Nanobody substitutions at a mixed polar and nonpolar site on a RhuM family protein

This site on a virulence protein of the RhuM family, from Bacteroidales, posed a problem of mixed chemistry. A loop carrying glycine, valine and phenylalanine offered nonpolar surface alongside backbone groups able to form hydrogen bonds, and around it lay an aspartate, a threonine and several arginines. Covering such a surface displaces water, so a binder has to make up for what the polar groups lose. All structures and effects described here are predictions from a structural model, and none was verified by measurement.

Target sequence: MTMKGKDINSKVRQTITMDEHGNIVIPNGEIWMGEFEIADLFGVFGHTVRTQVKKIYRDGLLHPCTAERNIRVAEGRWLDVYSLEMVIALAFRIRSQRAKRLREHVIAMLTERHERFVMLLPARAGSPC

Starting nanobody sequence: EVQLVESGGGLVQPGGSLRLSCAASGFTFDAYEMSWVRQAPGKGLEWVATILGDGDDTDYVDSVKGRFTISRDNAKKSLYLQMNSLRAEDTAVYYCARAGGSEDPYGYRGQGTLVTVSS

Predicted starting complex, target first:
């Protein structure tokens, strides 16, 4: 019974990526992403990510106690990572084509899940606003 | 593979102008923020200007505001830097930089193009 002695699921974190066809890939599992992983996802520089994270905290939309963790990525090396909720919040704040794709993907997932419960088509579905 | 090729550098007198170009290939150009960074002789890298993927928003280091204009043509996959009122301190190798995919704060860069401002 030694299989449980291995850290098989000991916080193996997942990240959102974009495949070679430009499709958003949201894996199963607990999603936590570092600044540079988010920057790569959205096609922006890390400074852009840091700036928007600070604004989100300043505005009280999310809080560091729930939206951030510090994880060990190697012996003596630590990485600050952000929750899925923060990544999605950033997608609505960062102006980039890749952030727009994530926003559209999230909206599509939600509307597909609601098709059987609500026949109301959002009046501005697909609207840029 | 990501390729960034800078051109348009040269020797110019103080007060002169140059237009730098960067040809990009190997990635979806309009999906990424692009920047110009420069390295003066014997100095570290300095960020100069950034433009968003759609081309609407720009930002500049204070020392070049009002003199330099960053632009992009997404149809041609090209980035530009119009440099006016050049000064000796603008002498540097100028690099085209793409955001993302690296722990390097200046992203992926091309080989650079040398701008020399000298009387």
């Amino acid at each position: 019974m030694t299989m449980k002695g291995k850290d098989i699921n000991s916080k193996v974190r997942q990240t959102i990526t974009m495949d070679e066809h430009g499709n958003i890939v949201i894996p199963n599992g607990e999603i936590w992403m570092g600044e540079f992983e988010i920057a790569d996802l959205f096609g922006v520089f890390g400074h852009t990510v840091r700036t928007q994270v600070k604004k989100i905290y300043r505005d009280g939309l999310l809080h560091p106690c729930t939206a951030e963790r510090n994880i060990r990525v190697a012996e003596g090396r630590w990485l600050d990572v952000y929750s899925l909720e923060m990544v999605i919040a950033l997608a609505f704040r960062i102006r980039s084509q890749r952030a727009k794709r994530l926003r559209e993907h999230v909206i599509a997932m939600l509307t597909e899940r609601h098709e059987r419960f609500v026949m109301l088509l959002p009046a501005r579905a697909g609207s840029p606003c | 593979e990501v390729q960034l090729v800078e051109s348009g550098g040269g020797l110019v007198q103080p007060g002169g102008s140059l237009r730098l170009s960067c040809a990009a290939s190997g990635f979806t150009f309009d999906a990424y923020e692009m920047s110009w960074v420069r390295q003066a002789p014997g100095k570290g890298l300095e960020w100069v200007a950034t433009i968003l993927g759609d081309g609407d928003d720009t930002d500049y280091v204070d020392s070049v505001k009002g003199r330099f204009t960053i632009s992009r043509d997404n149809a041609k996959k090209s980035l530009y830097l119009q440099m006016n009122s050049l000064r000796a301190e603008d002498t540097a190798v100028y690099y085209c930089a793409r955001a993302g995919g690296s722990e390097d704060p200046y992203g992926y860069r091309g080989q650079g193009t040398l701008v020399t401002v000298s009387s």

Residues are numbered sequentially along each chain, with no antibody numbering scheme. In the starting design, the binder's first loop, CDR1, laid Ala31 and Tyr32 against target Arg98, while its Glu33 ran along the target loop from Gly43 to Phe45. Binder Ser35 and Ala99 also rested on that loop. In CDR2, Leu52 and Asp57 met target Arg95, and in CDR3 the backbone of Gly101 was hydrogen-bonded to target Asp40. Each round was compared with the template, meaning the best design up to that point.

Round 1 put glycine in place of Ser102 in CDR3. Against the starting design, this variant won on predicted affinity by a wide margin. The serine had only grazed target Phe36, whereas the glycine formed a backbone hydrogen bond to target Asp40, replacing the one from binder Gly101. Glycine can adopt backbone angles that are costly for other residues, which may have let the loop settle with less strain. The variant became the template.

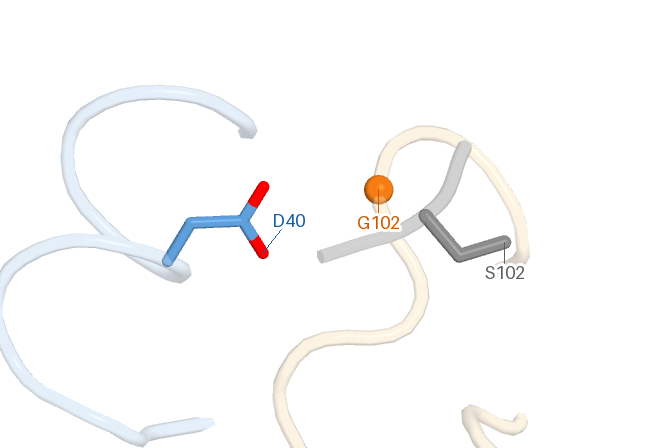
Glycine in place of Ser102 is shown near target Asp40, with the old side chain in gray, the new residue in orange and the target in blue. These views use one predicted model apiece and draw its polar contacts as dashes; a bond that most other predictions lack is treated as absent in the text.

Round 2 combined leucine in place of Asp30, asparagine in place of Thr50, glutamate in place of Asp54 and tryptophan in place of Ala97. The variant was predicted to lose much of its affinity. The leucine and tryptophan turned glancing contacts into packing against target Gln97 and Phe45, respectively. However, binder position 54 gave up its salt bridge to target Arg95, and position 50 its light touch on Phe45. Binder Tyr32 also lost its hydrogen bond to target Arg98, and binder Glu103 its packing against target Phe36. These losses apparently outweighed the added nonpolar contact, though no single substitution could be blamed.

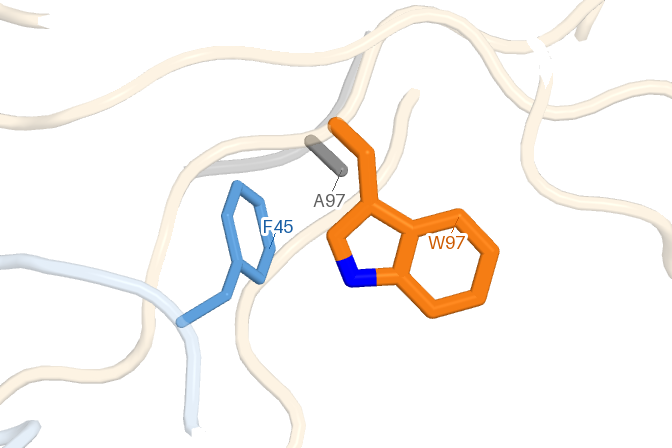
Tryptophan in place of Ala97 is shown with target Phe45.

Round 3 tried threonine in place of Pro105 in CDR3. With this substitution, the complex was expected to be less stable. Both residues merely brushed target Phe45, but over in CDR2, Asp54 and Asp56 lost their salt bridges to target Arg95. Proline restricts the backbone, so removing it may have altered how the whole nanobody sat.

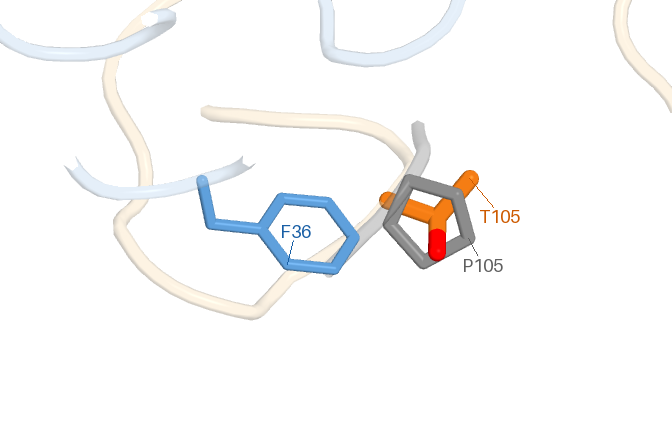
Threonine in place of Pro105 is shown with target Phe36.

Round 4 put isoleucine in place of Glu33 in CDR1. Given this change, the model expected greatly diminished binding. The glutamate had paired its backbone with that of target Gly43, lain against Val44 and Phe45, and hydrogen-bonded to Thr48 and the backbone of Phe45. The variant could not be placed reliably on the target. Isoleucine's branched hydrocarbon side chain cannot accept hydrogen bonds, which suggested that the lost polar contacts had helped fix the binder's position.

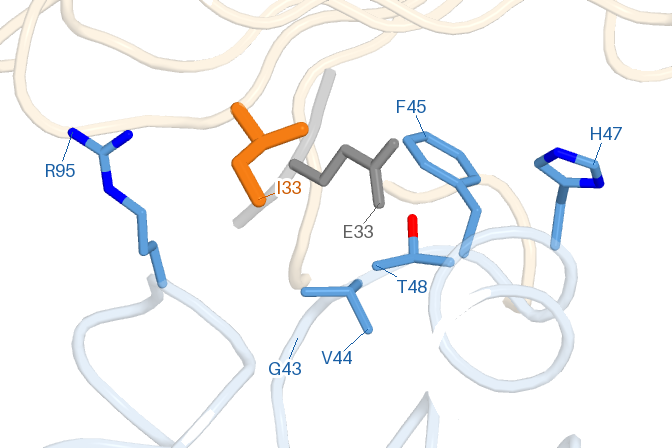
Isoleucine in place of Glu33 is shown among target Gly43, Val44, Phe45, His47, Thr48 and Arg95.

Round 5 introduced threonine in place of Tyr106 in CDR3, which made the nanobody bind worse in the model. Either side chain made only marginal contact with target Phe45. Binder Ala97 gained packing against that ring, while binder Tyr32 lost its hydrogen bond to target Arg98. The cost therefore seemed indirect, perhaps because the larger tyrosine had supported the surrounding loops.

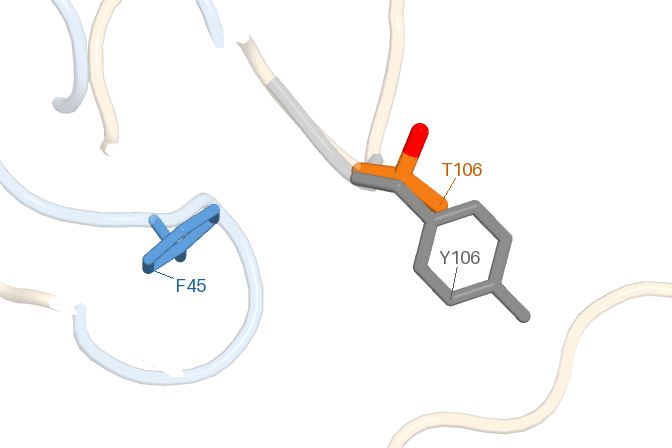
Threonine in place of Tyr106 is shown with target Phe45.

Round 6 put aspartate in place of Ala31 in CDR1. Against the template, the variant won on computed affinity. Aspartate kept the alanine's packing against target Arg98 and added a salt bridge to target Arg101. A carboxylate is a natural partner for this positively charged helix, and the pairing probably explained the gain, which came even though binder Gly102 lost its hydrogen bond to target Asp40. Asp31 joined Gly102 in the template.

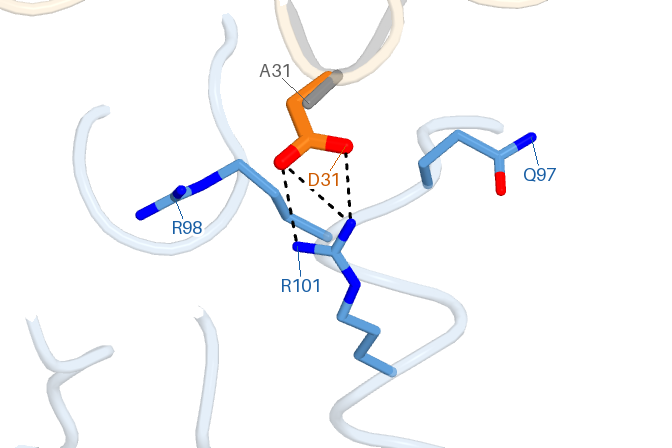
Aspartate in place of Ala31 is shown with target Gln97, Arg98 and Arg101.

Round 7 tried serine in place of Asp30, the neighboring CDR1 residue. The variant was predicted to keep about the affinity of the template. Serine skimmed target Gln97 just as aspartate had, suggesting that the negative charge contributed little here. The template was retained.

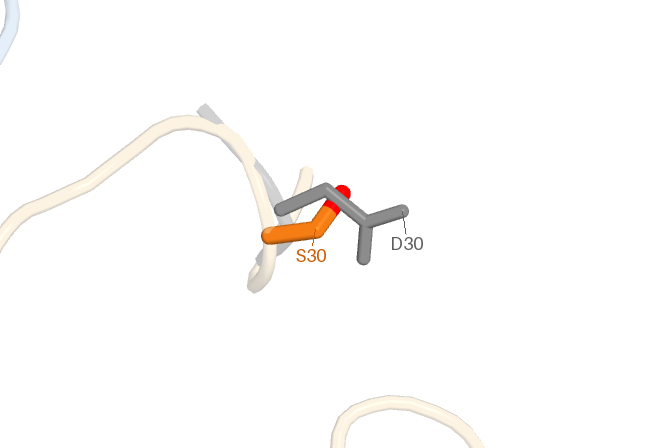
Serine in place of Asp30 is shown with no target residue close enough to draw.

Round 8 put asparagine in place of Asp30. The modelled complex was about as stable as before. The neutral amide, similar in size to aspartate, made the same faint contact with target Gln97, as would be expected of a position at the rim of the interface. Asp30 again stayed.

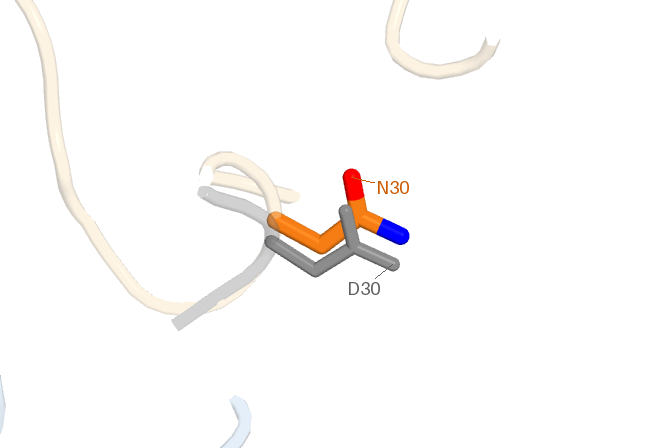
Asparagine in place of Asp30 is shown, with the target too distant to appear.

Round 9 altered CDR3 with leucine in place of Gly100, valine in place of Pro105, and phenylalanine in place of both Tyr106 and Gly107. The model expected sharply diminished binding. Gly100 had lightly touched target Asp40 and Val44, and the others had lain at the edge of target Phe45. No dependable binding geometry emerged for the variant, so there were no new contacts to compare. Added bulk or a changed loop shape may have been responsible, but the substitutions could not be separated.

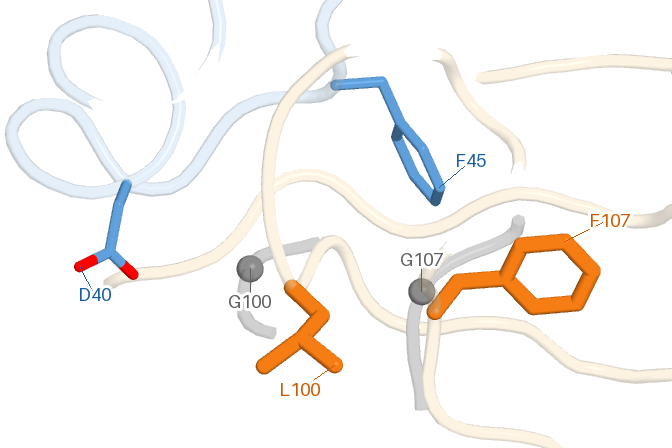
Leucine in place of Gly100 and phenylalanine in place of Gly107 are shown with target Asp40 and Phe45.

Round 10 combined valine in place of Thr50, leucine in place of the binder's Arg98, serine in place of Ala99 and asparagine in place of Gly101. Together they made predicted binding far worse. The valine packed against target Phe45, which threonine had only grazed, and binder Pro105 gained packing against target Phe36. The substituted CDR3 positions kept much the same contacts with target Asp40, Val44 and Phe45. The contacts did not explain this result.

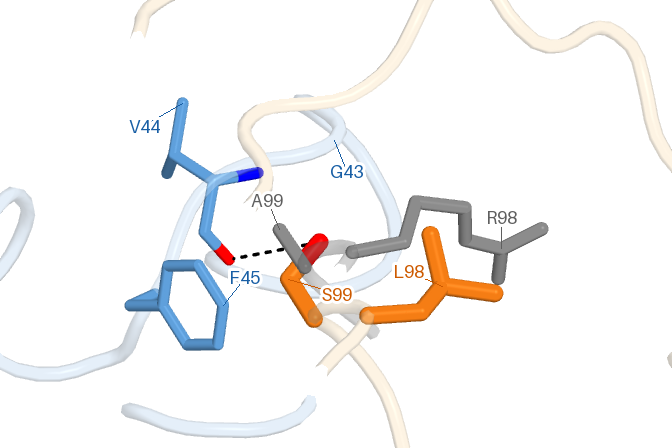
Serine in place of Ala99 and leucine in place of binder Arg98 are shown with target Gly43, Val44 and Phe45.

Round 11 brought serine in place of Asp30, asparagine in place of Leu52, arginine in place of Glu103 and lysine in place of Gly107. This variant beat the template on predicted affinity. The substituted residues offered little explanation. Ser30 still skimmed target Gln97, Asn52 had less contact with target Arg95 than leucine had, and Lys107 made no lasting contact where glycine had brushed target Phe45. Arg103 kept the packing against target Phe36 but brought a positive charge near target Arg77.

The benefit may have arisen elsewhere, since binder Glu33 now packed against target Thr48, binder Thr50 settled onto target Phe45, and binder Gly102 regained its hydrogen bond to target Asp40. Ser30 alone had made no clear difference, and the other substitutions were never isolated. The whole set passed into the template.

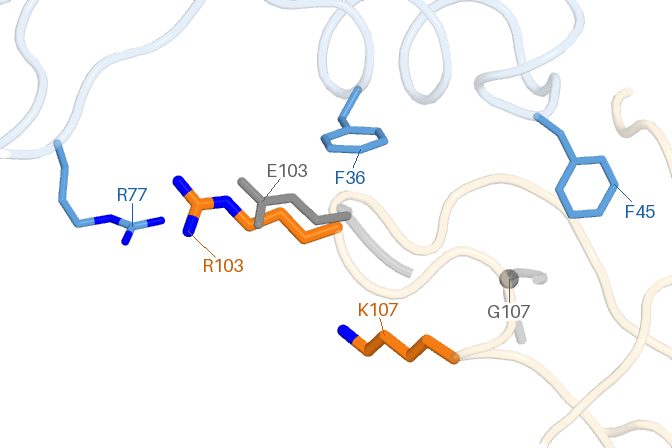
Arginine in place of Glu103 and lysine in place of Gly107 are shown with target Phe36, Phe45 and Arg77.

Round 12 put glutamine in place of Asp56 in CDR2. The variant was expected to hold roughly the template's affinity. The aspartate's salt bridge to target Arg95 disappeared, and glutamine found no steady partner. However, binder Asp57 took up a salt bridge to that arginine, and binder Asn52 hydrogen-bonded to its backbone, so neighbors appeared to compensate. The template kept Asp56.

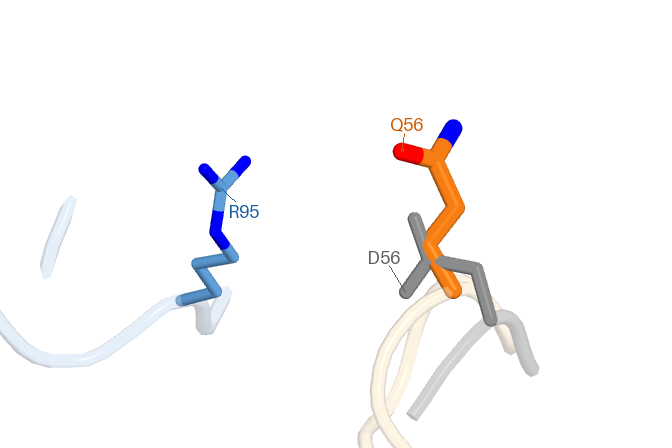
Glutamine in place of Asp56 is shown with target Arg95.

Round 13 tried asparagine in place of Glu33. With it, the computed complex was far less stable. The glutamate had engaged target Gly43, Val44, Phe45 and Thr48, whereas the variant had no trustworthy placement. Asparagine can form hydrogen bonds but is shorter and uncharged. Taken with the isoleucine result, this implied that the position needed glutamate's reach, its charge or both.

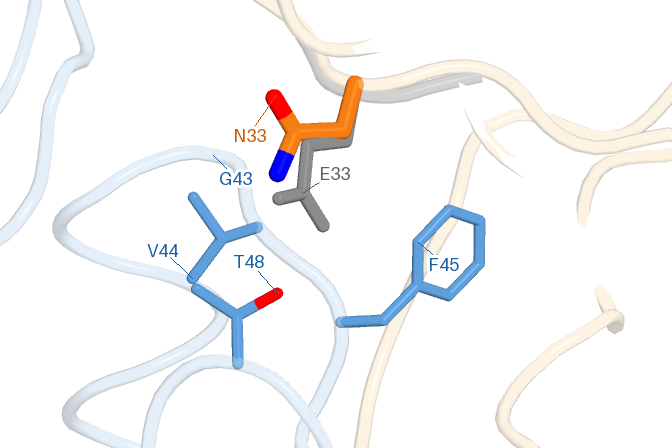
Asparagine in place of Glu33 is shown laid onto the template's pose, with target Gly43, Val44, Phe45 and Thr48.

Round 14 combined threonine in place of Ser30, glutamate in place of Asp31, glycine in place of Asp59 and arginine in place of Gly100. Given these, the model expected diminished binding. Thr30 gained a hydrogen bond to target Gln97, and Glu31 formed salt bridges to target Arg98 as well as Arg101. Position 59 lost a faint contact with target His47, while Arg100 only grazed target Asp40, Val44 and Phe45. The backbone bond to Asp40 shifted from binder Gly102 back to Gly101. A disturbed CDR3 might have offset the new polar contacts, but the cause remained unresolved.

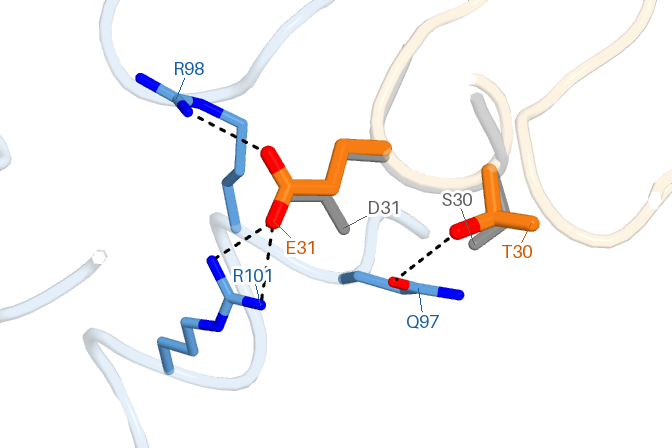
Glutamate in place of Asp31 and threonine in place of Ser30 are shown with target Gln97, Arg98 and Arg101.

Round 15 put leucine in place of Asp31, which made the nanobody bind far worse in the model. Leucine leaned on target Gln97, giving up both the packing against target Arg98 and the salt bridge to Arg101. Since aspartate had also outranked alanine, a small acidic residue seemed to suit these arginines better than a nonpolar one.

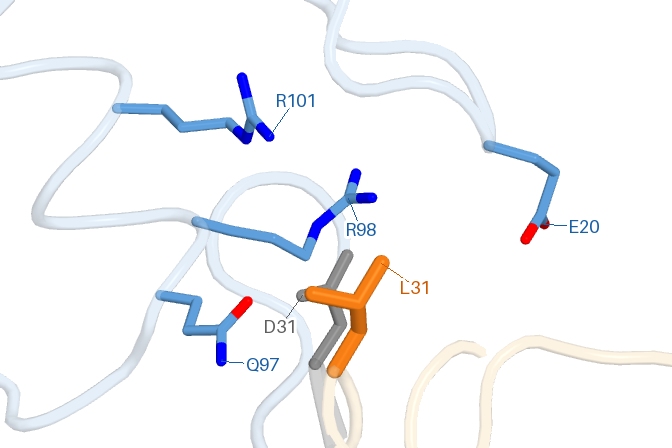
Leucine in place of Asp31 is shown with target Glu20, Gln97, Arg98 and Arg101.

The best design overall was the template from round 11, carrying Ser30, Asp31, Asn52, Gly102, Arg103 and Lys107. It ranked far above the start in predicted binding, and its interface was modelled with confidence.

Final nanobody sequence: EVQLVESGGGLVQPGGSLRLSCAASGFTFSDYEMSWVRQAPGKGLEWVATINGDGDDTDYVDSVKGRFTISRDNAKKSLYLQMNSLRAEDTAVYYCARAGGGRDPYKYRGQGTLVTVSS

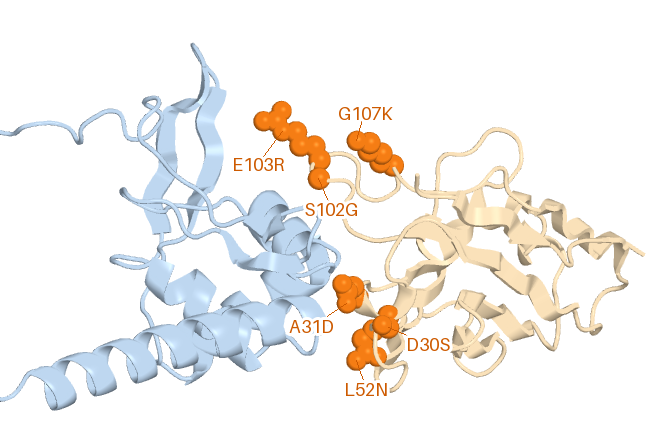
The final complex is shown with the target in pale blue, the binder in pale orange and the side chains that differ from the start as orange spheres.

The predictions favored a binder with glutamate at position 33 to hydrogen-bond to the target loop and Thr48, aspartate at 31 facing target Arg98 and Arg101, and glycine at 102 beside target Asp40. Binder Tyr32 spanned target Gly43 and Arg98, while the small side chains of binder Ser35, Thr50 and Ala99 joined Tyr106 around target Phe45. Binder Pro105 and Tyr106 were each preferred to threonine. An acidic CDR2 residue near target Arg95 appeared useful, although its exact position could vary, and binder position 30 accepted aspartate, serine or asparagine alike. The predictions argued against replacing Glu33, making position 31 nonpolar or, less certainly, adding bulk at binder positions 97 and 99 to 101, which was tried only in combinations. Extra packing against target Phe45 was not in itself a sign of better predicted binding.